Client: The target is an HTH gntR-type domain-containing protein from Burkholderiaceae.

Target sequence: MESFGVSRTVLREALRTLTSKGLIESRPRVGTRVRPRDAWNLLDADVLDWYSRVAPQVDFALKLQEMREMIEPYAAGLAAASHNDVSFAALDDAHAAMVAARNVDEWVRADLEFHLSVLAACSNELLIPLGTLIERTLEAQLRLNAKRADVFNASLDEHTAVFEAIRDRNAPRARDAMAALLGVTRGRIEA

Starting minibinder sequence: MSDLEEFKKEAKAFKKELKKSLLSDDDDDDDDDDDYKESRKFGLEMIDDYFKIIEAKFEKLLK

Folding the sequences together gives this model.
């Protein structure tokens, strides 16, 4: 195969990808153009990741934070009401890993798993893909937050409060504890 | 010209055409929709980043 064929094949696939994700369009007699944000498939993990790297960092972080504040407190309440042995074990493991974390890398991994496990414990399978969608961008944000804290695990007590409320099946307390945890996070983004 | 250098050349030409389209195409059609134009500008930056990712993968495969 000629070298031109390889580069053109790679370019053609890239253009198909951009088209399918809504970033570009081809119009007869007009040609190819960049589409506006309304057309982008932001419910695609690659598109969300690309957007997160291009957008001003604080602006993107605040939009991710708003989404988390709309979802995670209520999800913590659902998890308190709905968890089973399997989903609770996952949350318990994540919390234990947060307690045991000795550095930023271990902390961020455990913090990510904690929040994903809350979504998975709600007995609502539609929340699991949401966690998958934001996983990479959330992990990056959690790492930034850990580096901005005085100590990497500064929010451990707030996570423990959420965990205990879920363990105790106290939905209002779980909801309030998660909202408080996310309020600490918002303070770090805005500082 | 290596396959990577050819890809870079073609990608650059494509991005140039997108940029040209962005600057001229909608000025008269969209009276004062600055957010529409701004979002398309961000889209071009995302496309540029995507091509850089492809270039990095392409370079790895050739080594």
């Amino acid at each position: 195969m000629e070298s031109f064929g390889v580069s053109r094949t790679v370019l053609r696939e890239a253009l198909r990808t951009l088209t399918s994700k809504g970033l570009i369009e081809s119009r007869p007699r007009v040609g190819t153009r960049v589409r506006p944000r309304d057309a982008w498939n932001l419910l695609d993990a690659d598109v969300l990741d690309w957007y997160s790297r291009v957008a001003p960092q604080v602006d993107f972080a605040l939009k991710l934070q708003e989404m988390r504040e709309m979802i995670e407190p209520y999800a913590a309440g659902l998890a308190a009401a709905s968890h089973n042995d399997v989903s609770f074990a996952a949350l318990d493991d994540a919390h234990a890993a947060m307690v045991a974390a000795r550095n930023v890398d271990e902390w961020v991994r455990a913090d990510l798993e904690f929040h994903l496990s809350v979504l998975a414990a709600c007995s609502n399978e539609l929340l699991i893909p949401l966690g998958t969608l934001i996983e990479r961008t959330l992990e990056a944000q959690l790492r930034l937050n850990a580096k901005r804290a005085d100590v990497f695990n500064a929010s451990l007590d707030e996570h423990t409060a959420v965990f205990e409320a879920i363990r105790d099946r106290n939905a209002p307390r779980a909801r309030d504890a998660m909202a408080a945890l996310l309020g600490v996070t918002r303070g770090r983004i805005e500082a | 010209m290596s396959d990577l250098e050819e890809f870079k050349k073609e990608a650059k030409a494509f991005k140039k055409e997108l940029k040209k389209s962005l600057l001229s195409d909608d000025d008269d059609d969209d009276d004062d929709d600055d957010d529409y134009k701004e979002s398309r500008k961000f889209g071009l930056e995302m496309i540029d980043d995507y091509f850089k990712i492809i270039e990095a993968k392409f370079e790895k495969l050739l080594k």

All structures and binding outcomes here are computed predictions, with no measurements behind them.

The first mutation is D32F, in the binder's loop, where D32 has no lasting contact with the target. Where is this variant predicted to land relative to the starting design?

Consultant: Above it. F32 makes no lasting contact either, and binder I47 loses its contact with target L23, so the contacts don't explain the gain. D32F is kept, and this variant becomes the template, the best design so far, on which new mutations are made.

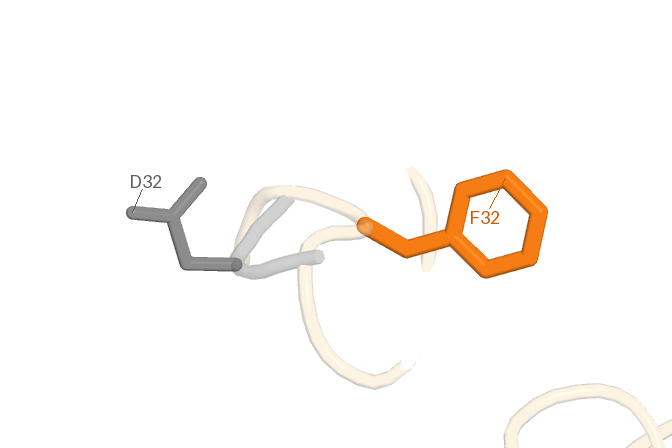
D32F, with the old binder overlaid on the new pose, the old side chain gray and the new one orange; target residues, otherwise blue, are too distant to appear. The close-ups each come from a single predicted structure, whose polar contacts are dashed; only those that persist from model to model count as bonds in the text.

Client: Take D3E with K20R, both in the binder's first helix. D3 only grazes target V6 and S7, and K20 has no regular partner on the target. Is this variant predicted to bind worse than the template?

Consultant: Yes, far worse. It cannot be placed reliably on the target, so there are no new contacts to read. Both mutations preserve charge, and the sparse original contacts don't account for such a drop. The template stays as it is.

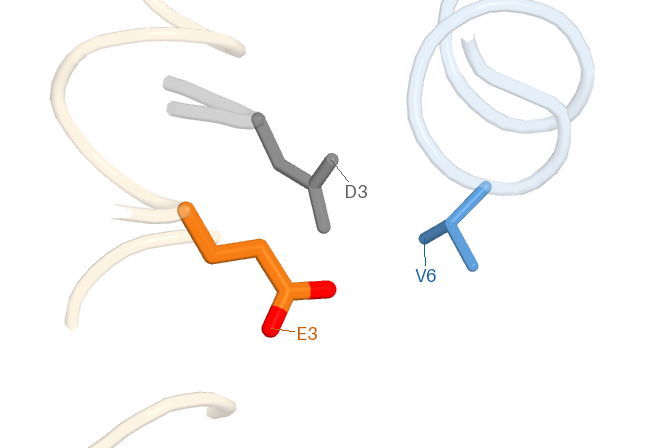
The binder's D3E mutation beside target V6.

Client: In the same helix, E10 forms a salt bridge with target R8, and F14 rests against target L15 and T32. If we introduce E10D and F14V, should we expect the binder to improve?

Consultant: Yes, improvement is expected. D10 lies against target L11 in place of the salt bridge, and V14 keeps L15 but gives up T32. Binder E17 gains a hydrogen bond to the backbone of target T32, the backbone of binder F7 gains one to target S7, and binder L18 reaches target I24. Smaller side chains may let the helix settle closer, though neither mutation can be credited alone. Both join the template.

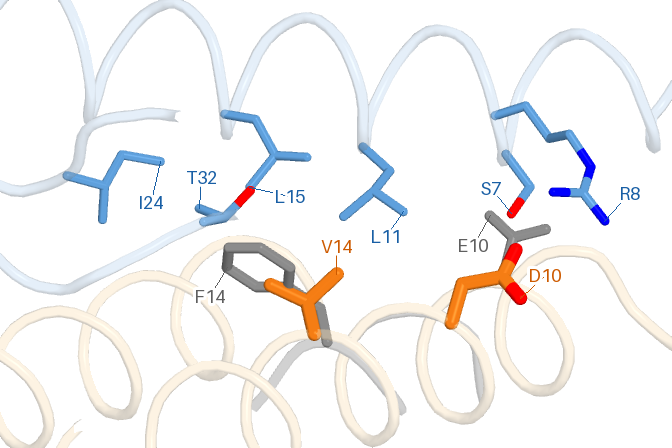
F14V and E10D with target S7, R8, L11, L15, I24 and T32.

Client: Binder F7, in the first helix, sits against target V10 and L11, while D27 in the loop makes a salt bridge with target R33. True or false: compared with the template, F7L with D27Y changes predicted binding very little.

Consultant: False; predicted binding deteriorates sharply, and no trustworthy arrangement of the complex emerges. Leucine may fill the hydrophobic patch less well than the ring does, and tyrosine lacks the charge that pairs with target R33. Either could be responsible, and neither is kept.

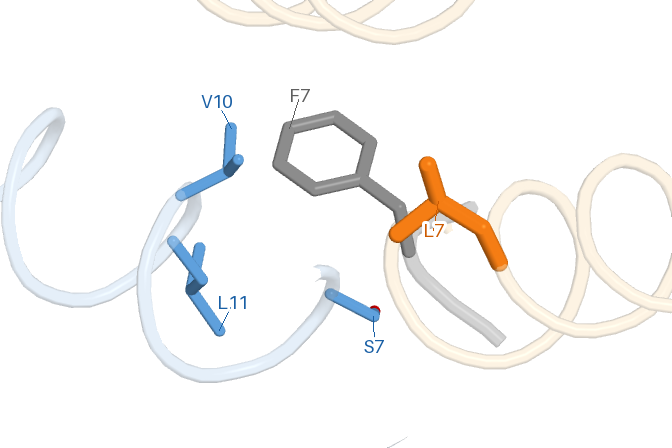
F7L overlaid on the template's pose, with target S7, V10 and L11.

Client: Binder E6 touches target F4 and S7 and forms a salt bridge with R8. F51, in the binder's second helix, lies against target L11 and L18. Does E6I with F51L compromise predicted binding relative to the template?

Consultant: No, it's a predicted improvement. I6 keeps target F4 and S7 without the salt bridge, and L51 only brushes target L11 and A14. Binder F42 gains target Y51, and binder I47 gains target L23 and I24, while binder D10 and S39 lose target L11 and W40, respectively. Isoleucine plausibly suits the aromatic F4, and less bulk at position 51 may let the second helix seat better, but the effects can't be separated. Both mutations are carried forward.

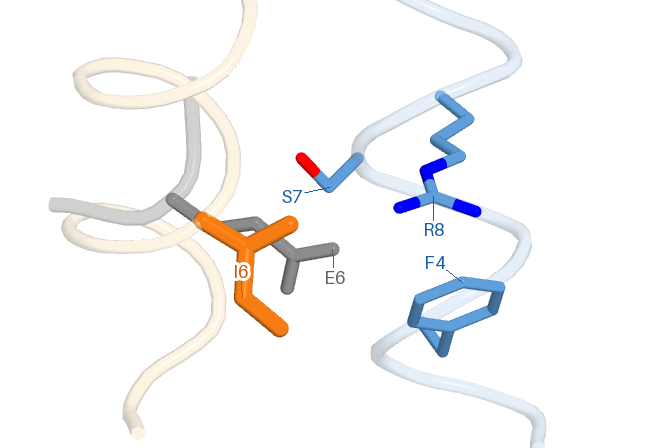
E6I with target F4, S7 and R8.

Client: Now L51R with F58M. Binder L51 has that light contact with target L11 and A14, and F58, further along the helix, covers target V6, S7 and V10. Where does this variant land against the template in the predictions?

Consultant: Far below it, with no dependable bound structure. Arginine may bring an unpaired charge to a hydrophobic surface, and flexible methionine may be a poor substitute for a broad ring. Their shares of the loss are unknown, and the template keeps L51 and F58.

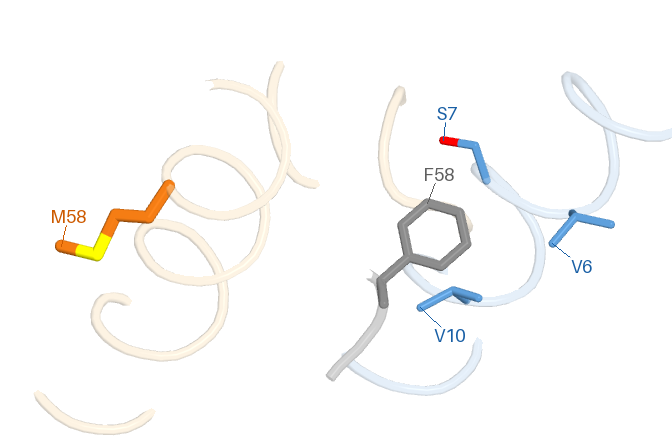
F58M overlaid on the template's pose, with target V6, S7 and V10.

Client: In the current template, D10 forms a salt bridge with target R8, and E45, in the second helix, leans on target V54. Is the variant with D10E and E45K expected to be worse at binding?

Consultant: No, they're predicted to be comparable. E10 keeps the salt bridge and also rests against target R8, while K45 still touches target V54. That contact survives a charge reversal, which suggests it uses the hydrocarbon stretch common to glutamate and lysine. The template is unchanged.

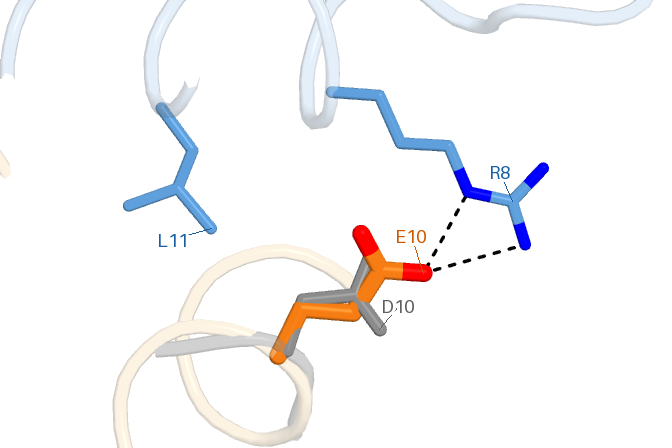
D10E with target R8 and L11.

Client: Late in the binder's first helix, E17 touches target T32 and hydrogen-bonds to its backbone, and L22 contacts target V34. If we introduce E17N and L22E, should we expect an improvement?

Consultant: No, expect no meaningful change. Neither new residue holds a contact with the target. Binder Y36 also loses target P36, S39 its packing against target R37, and R40 its hydrogen bond to target V34, while binder E38 gains a salt bridge with R37. The lost contacts may be worth little, or the new bridge may offset them. Neither mutation is adopted.

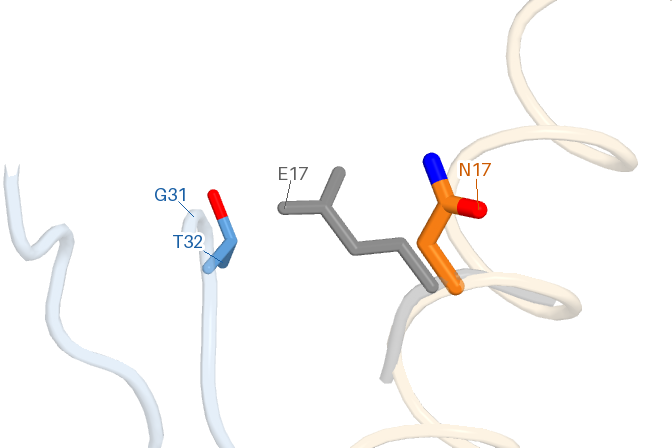
E17N with target G31 and T32.

Client: In the binder's second helix, D35 makes a salt bridge with target R37, and F42 lies across target Y51, V54 and P56. True or false: D35G with F42M changes the template's predicted binding very little.

Consultant: True. G35 has no stable contact, and M42 retains target Y51 and V54 but not P56. The salt bridge seems dispensable, and methionine is probably large and hydrophobic enough to do much of the ring's work. The template stands.

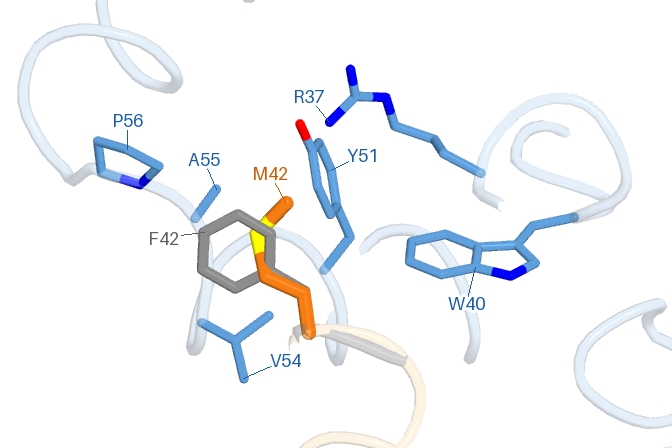
F42M with target R37, W40, Y51, V54, A55 and P56.

Client: Binder D3 now touches target S3 and hydrogen-bonds to it. Does D3E alone compromise predicted binding relative to the template?

Consultant: No, it's predicted to match it. E3 shifts to target S7, touching it and hydrogen-bonding to both its side chain and backbone, apparently an even trade. This points to K20R, or the combination, in the earlier steep drop, although the template has changed since then. D3 stays.

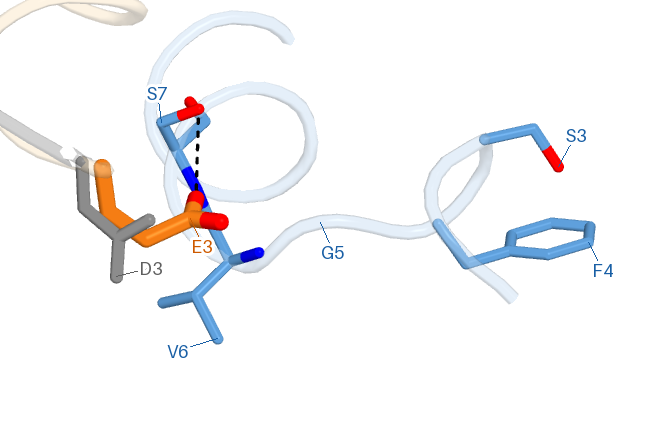
D3E with target S3, F4, G5, V6 and S7.

Client: S39, in the binder's second helix, sits against target R37 and hydrogen-bonds to its backbone. Where is the S39W variant expected to land relative to the template?

Consultant: Below it. W39 spreads over target R35, P36, R37 and W40, but the hydrogen bond is gone. Binder Y36 and R40 both lose target P36, and R40 loses its bond to the backbone of target V34. The bulky ring probably disturbs a close fit that serine allows, so touching more residues need not help. S39 is retained.

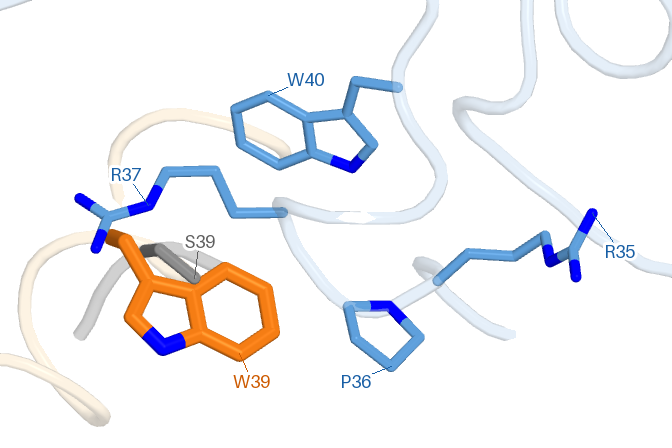
S39W with target R35, P36, R37 and W40.

Client: Binder E45 touches target V54, and its neighbour M46 nestles among target L23, W40, W50, Y51 and V54. Is the variant with E45L and M46F predicted to bind worse than the template?

Consultant: Yes, worse. L45 only skims target W50. F46 keeps target L23 and W50 but exchanges W40, Y51 and V54 for L18, K21 and V47. Binder D49 gains a hydrogen bond to target W50, yet binder F42 loses target Y51, V54 and P56. A rigid ring may not fit where methionine can bend, displacing the helix, though E45L could contribute too. Both are left out.

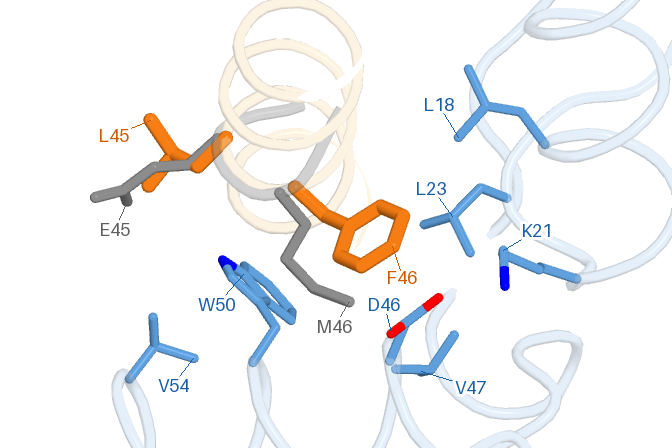
M46F and E45L with target L18, K21, L23, D46, V47, W50 and V54.

Client: Consider again binder E45, against target V54, and binder L51, at the edge of target L11 and A14. If we introduce E45H and L51P, should we expect the binder to improve?

Consultant: No, expect a steep decline, with no convincing placement on the target. Proline lacks the backbone hydrogen that a helix needs and may distort the second helix. That is the likelier cause, but histidine's part isn't isolated. The template takes neither.

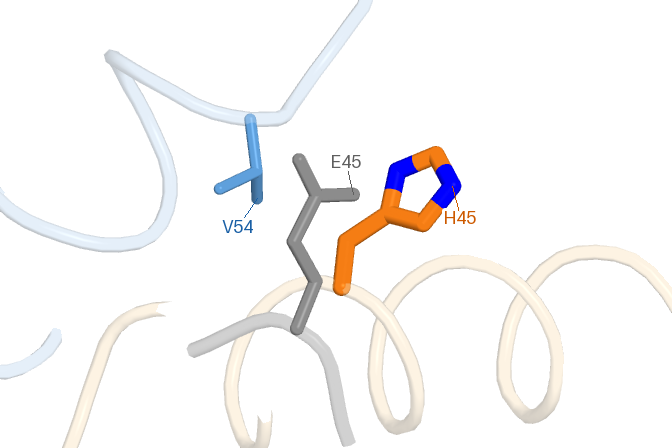
E45H overlaid on the template's pose, with target V54.

Client: Binder Y36 and R40, early in the second helix, both touch target P36. R40 also hydrogen-bonds to the backbone of target V34 and sits near the like charge of target R33. True or false: Y36D with R40G changes predicted binding very little from the template's.

Consultant: True. D36 still touches target P36, and G40 just reaches target V34. In the binder's loop, D29 gains a salt bridge with target R33, and F32 meets P36. Binder D10 and D35 lose their bridges to target R8 and R37, and binder S39 loses its bond to the R37 backbone. The loop contacts and relief of charge repulsion may balance those losses. The template remains the same.

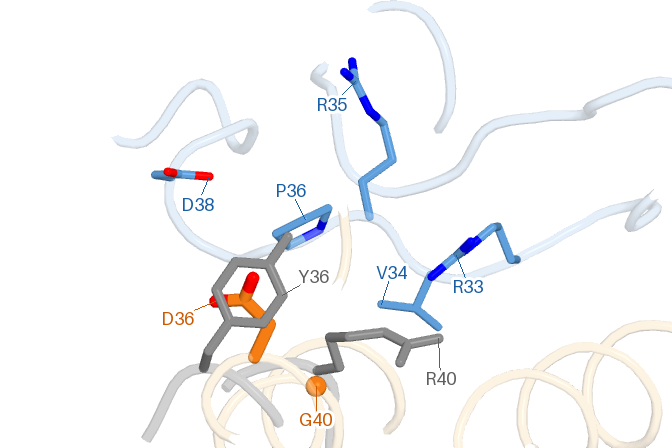
R40G and Y36D with target R33, V34, R35, P36 and D38.

Client: Binder F7 rests on target V10 and L11, and binder S39 touches target R37 and bonds to its backbone. Does F7L with S39E compromise predicted binding relative to the template?

Consultant: Yes, severely, and the variant has no reliable modelled position on the target. Both variants containing F7L fall far, which casts suspicion on losing that ring, but each carries another mutation. Glutamate might also be too large for position 39, as tryptophan seems to be, despite the positive target R37 nearby. Neither is kept.

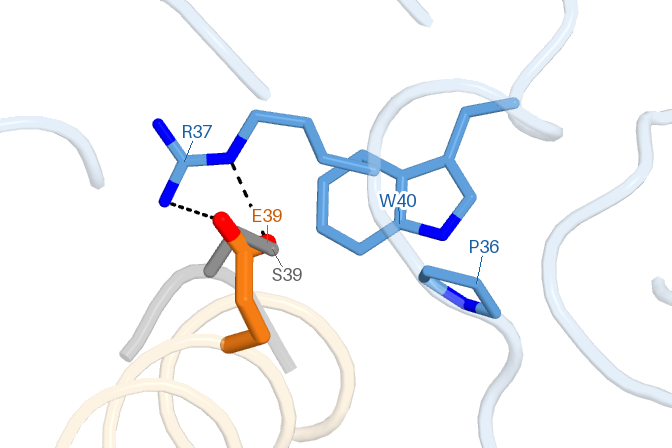
S39E overlaid on the template's pose, with target P36, R37 and W40.

Client: Which design comes out best overall?

Consultant: The template carrying E6I, E10D, F14V, D32F and F51L. It is predicted to bind far better than the starting design, and its interface is modelled with confidence.

Final sequence: MSDLEIFKKDAKAVKKELKKSLLSDDDDDDDFDDDYKESRKFGLEMIDDYLKIIEAKFEKLLK

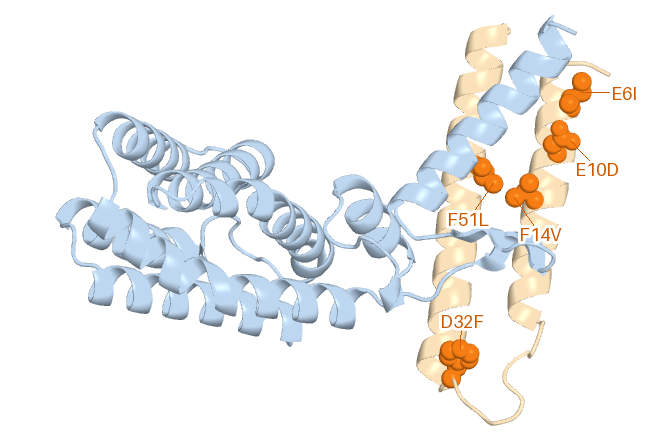
The whole final complex, with the target pale blue, the binder pale orange and the side chains that differ from the start as orange spheres.

Client: So what does this target want from a binder?

Consultant: The predictions favor two helices presenting hydrophobic side chains of well-matched size. On the first, I6 meets target F4, the F7 ring covers target V10 and L11, compact V14 meets target L15, and L18 lies on the target's strands. On the second, flexible M46 fits among target W40, W50 and Y51, beside phenylalanine or methionine at binder position 42, and F58 covers target V6 and V10. Binder I47 and Y50 both contact target L18, though no variant tests them.

The favored design also has a small serine at 39, an acid at 10 facing target R8, and phenylalanine at 32, whose benefit is unexplained. Several salt bridges and hydrogen bonds appear exchangeable, while smaller hydrophobic residues at 14 and 51 accompany gains. The predictions argue against tryptophan at 39 and, less certainly because the mutations come in pairs, against arginine at 20, a ring at 46, arginine or proline at 51, and giving up the rings at 7 and 58.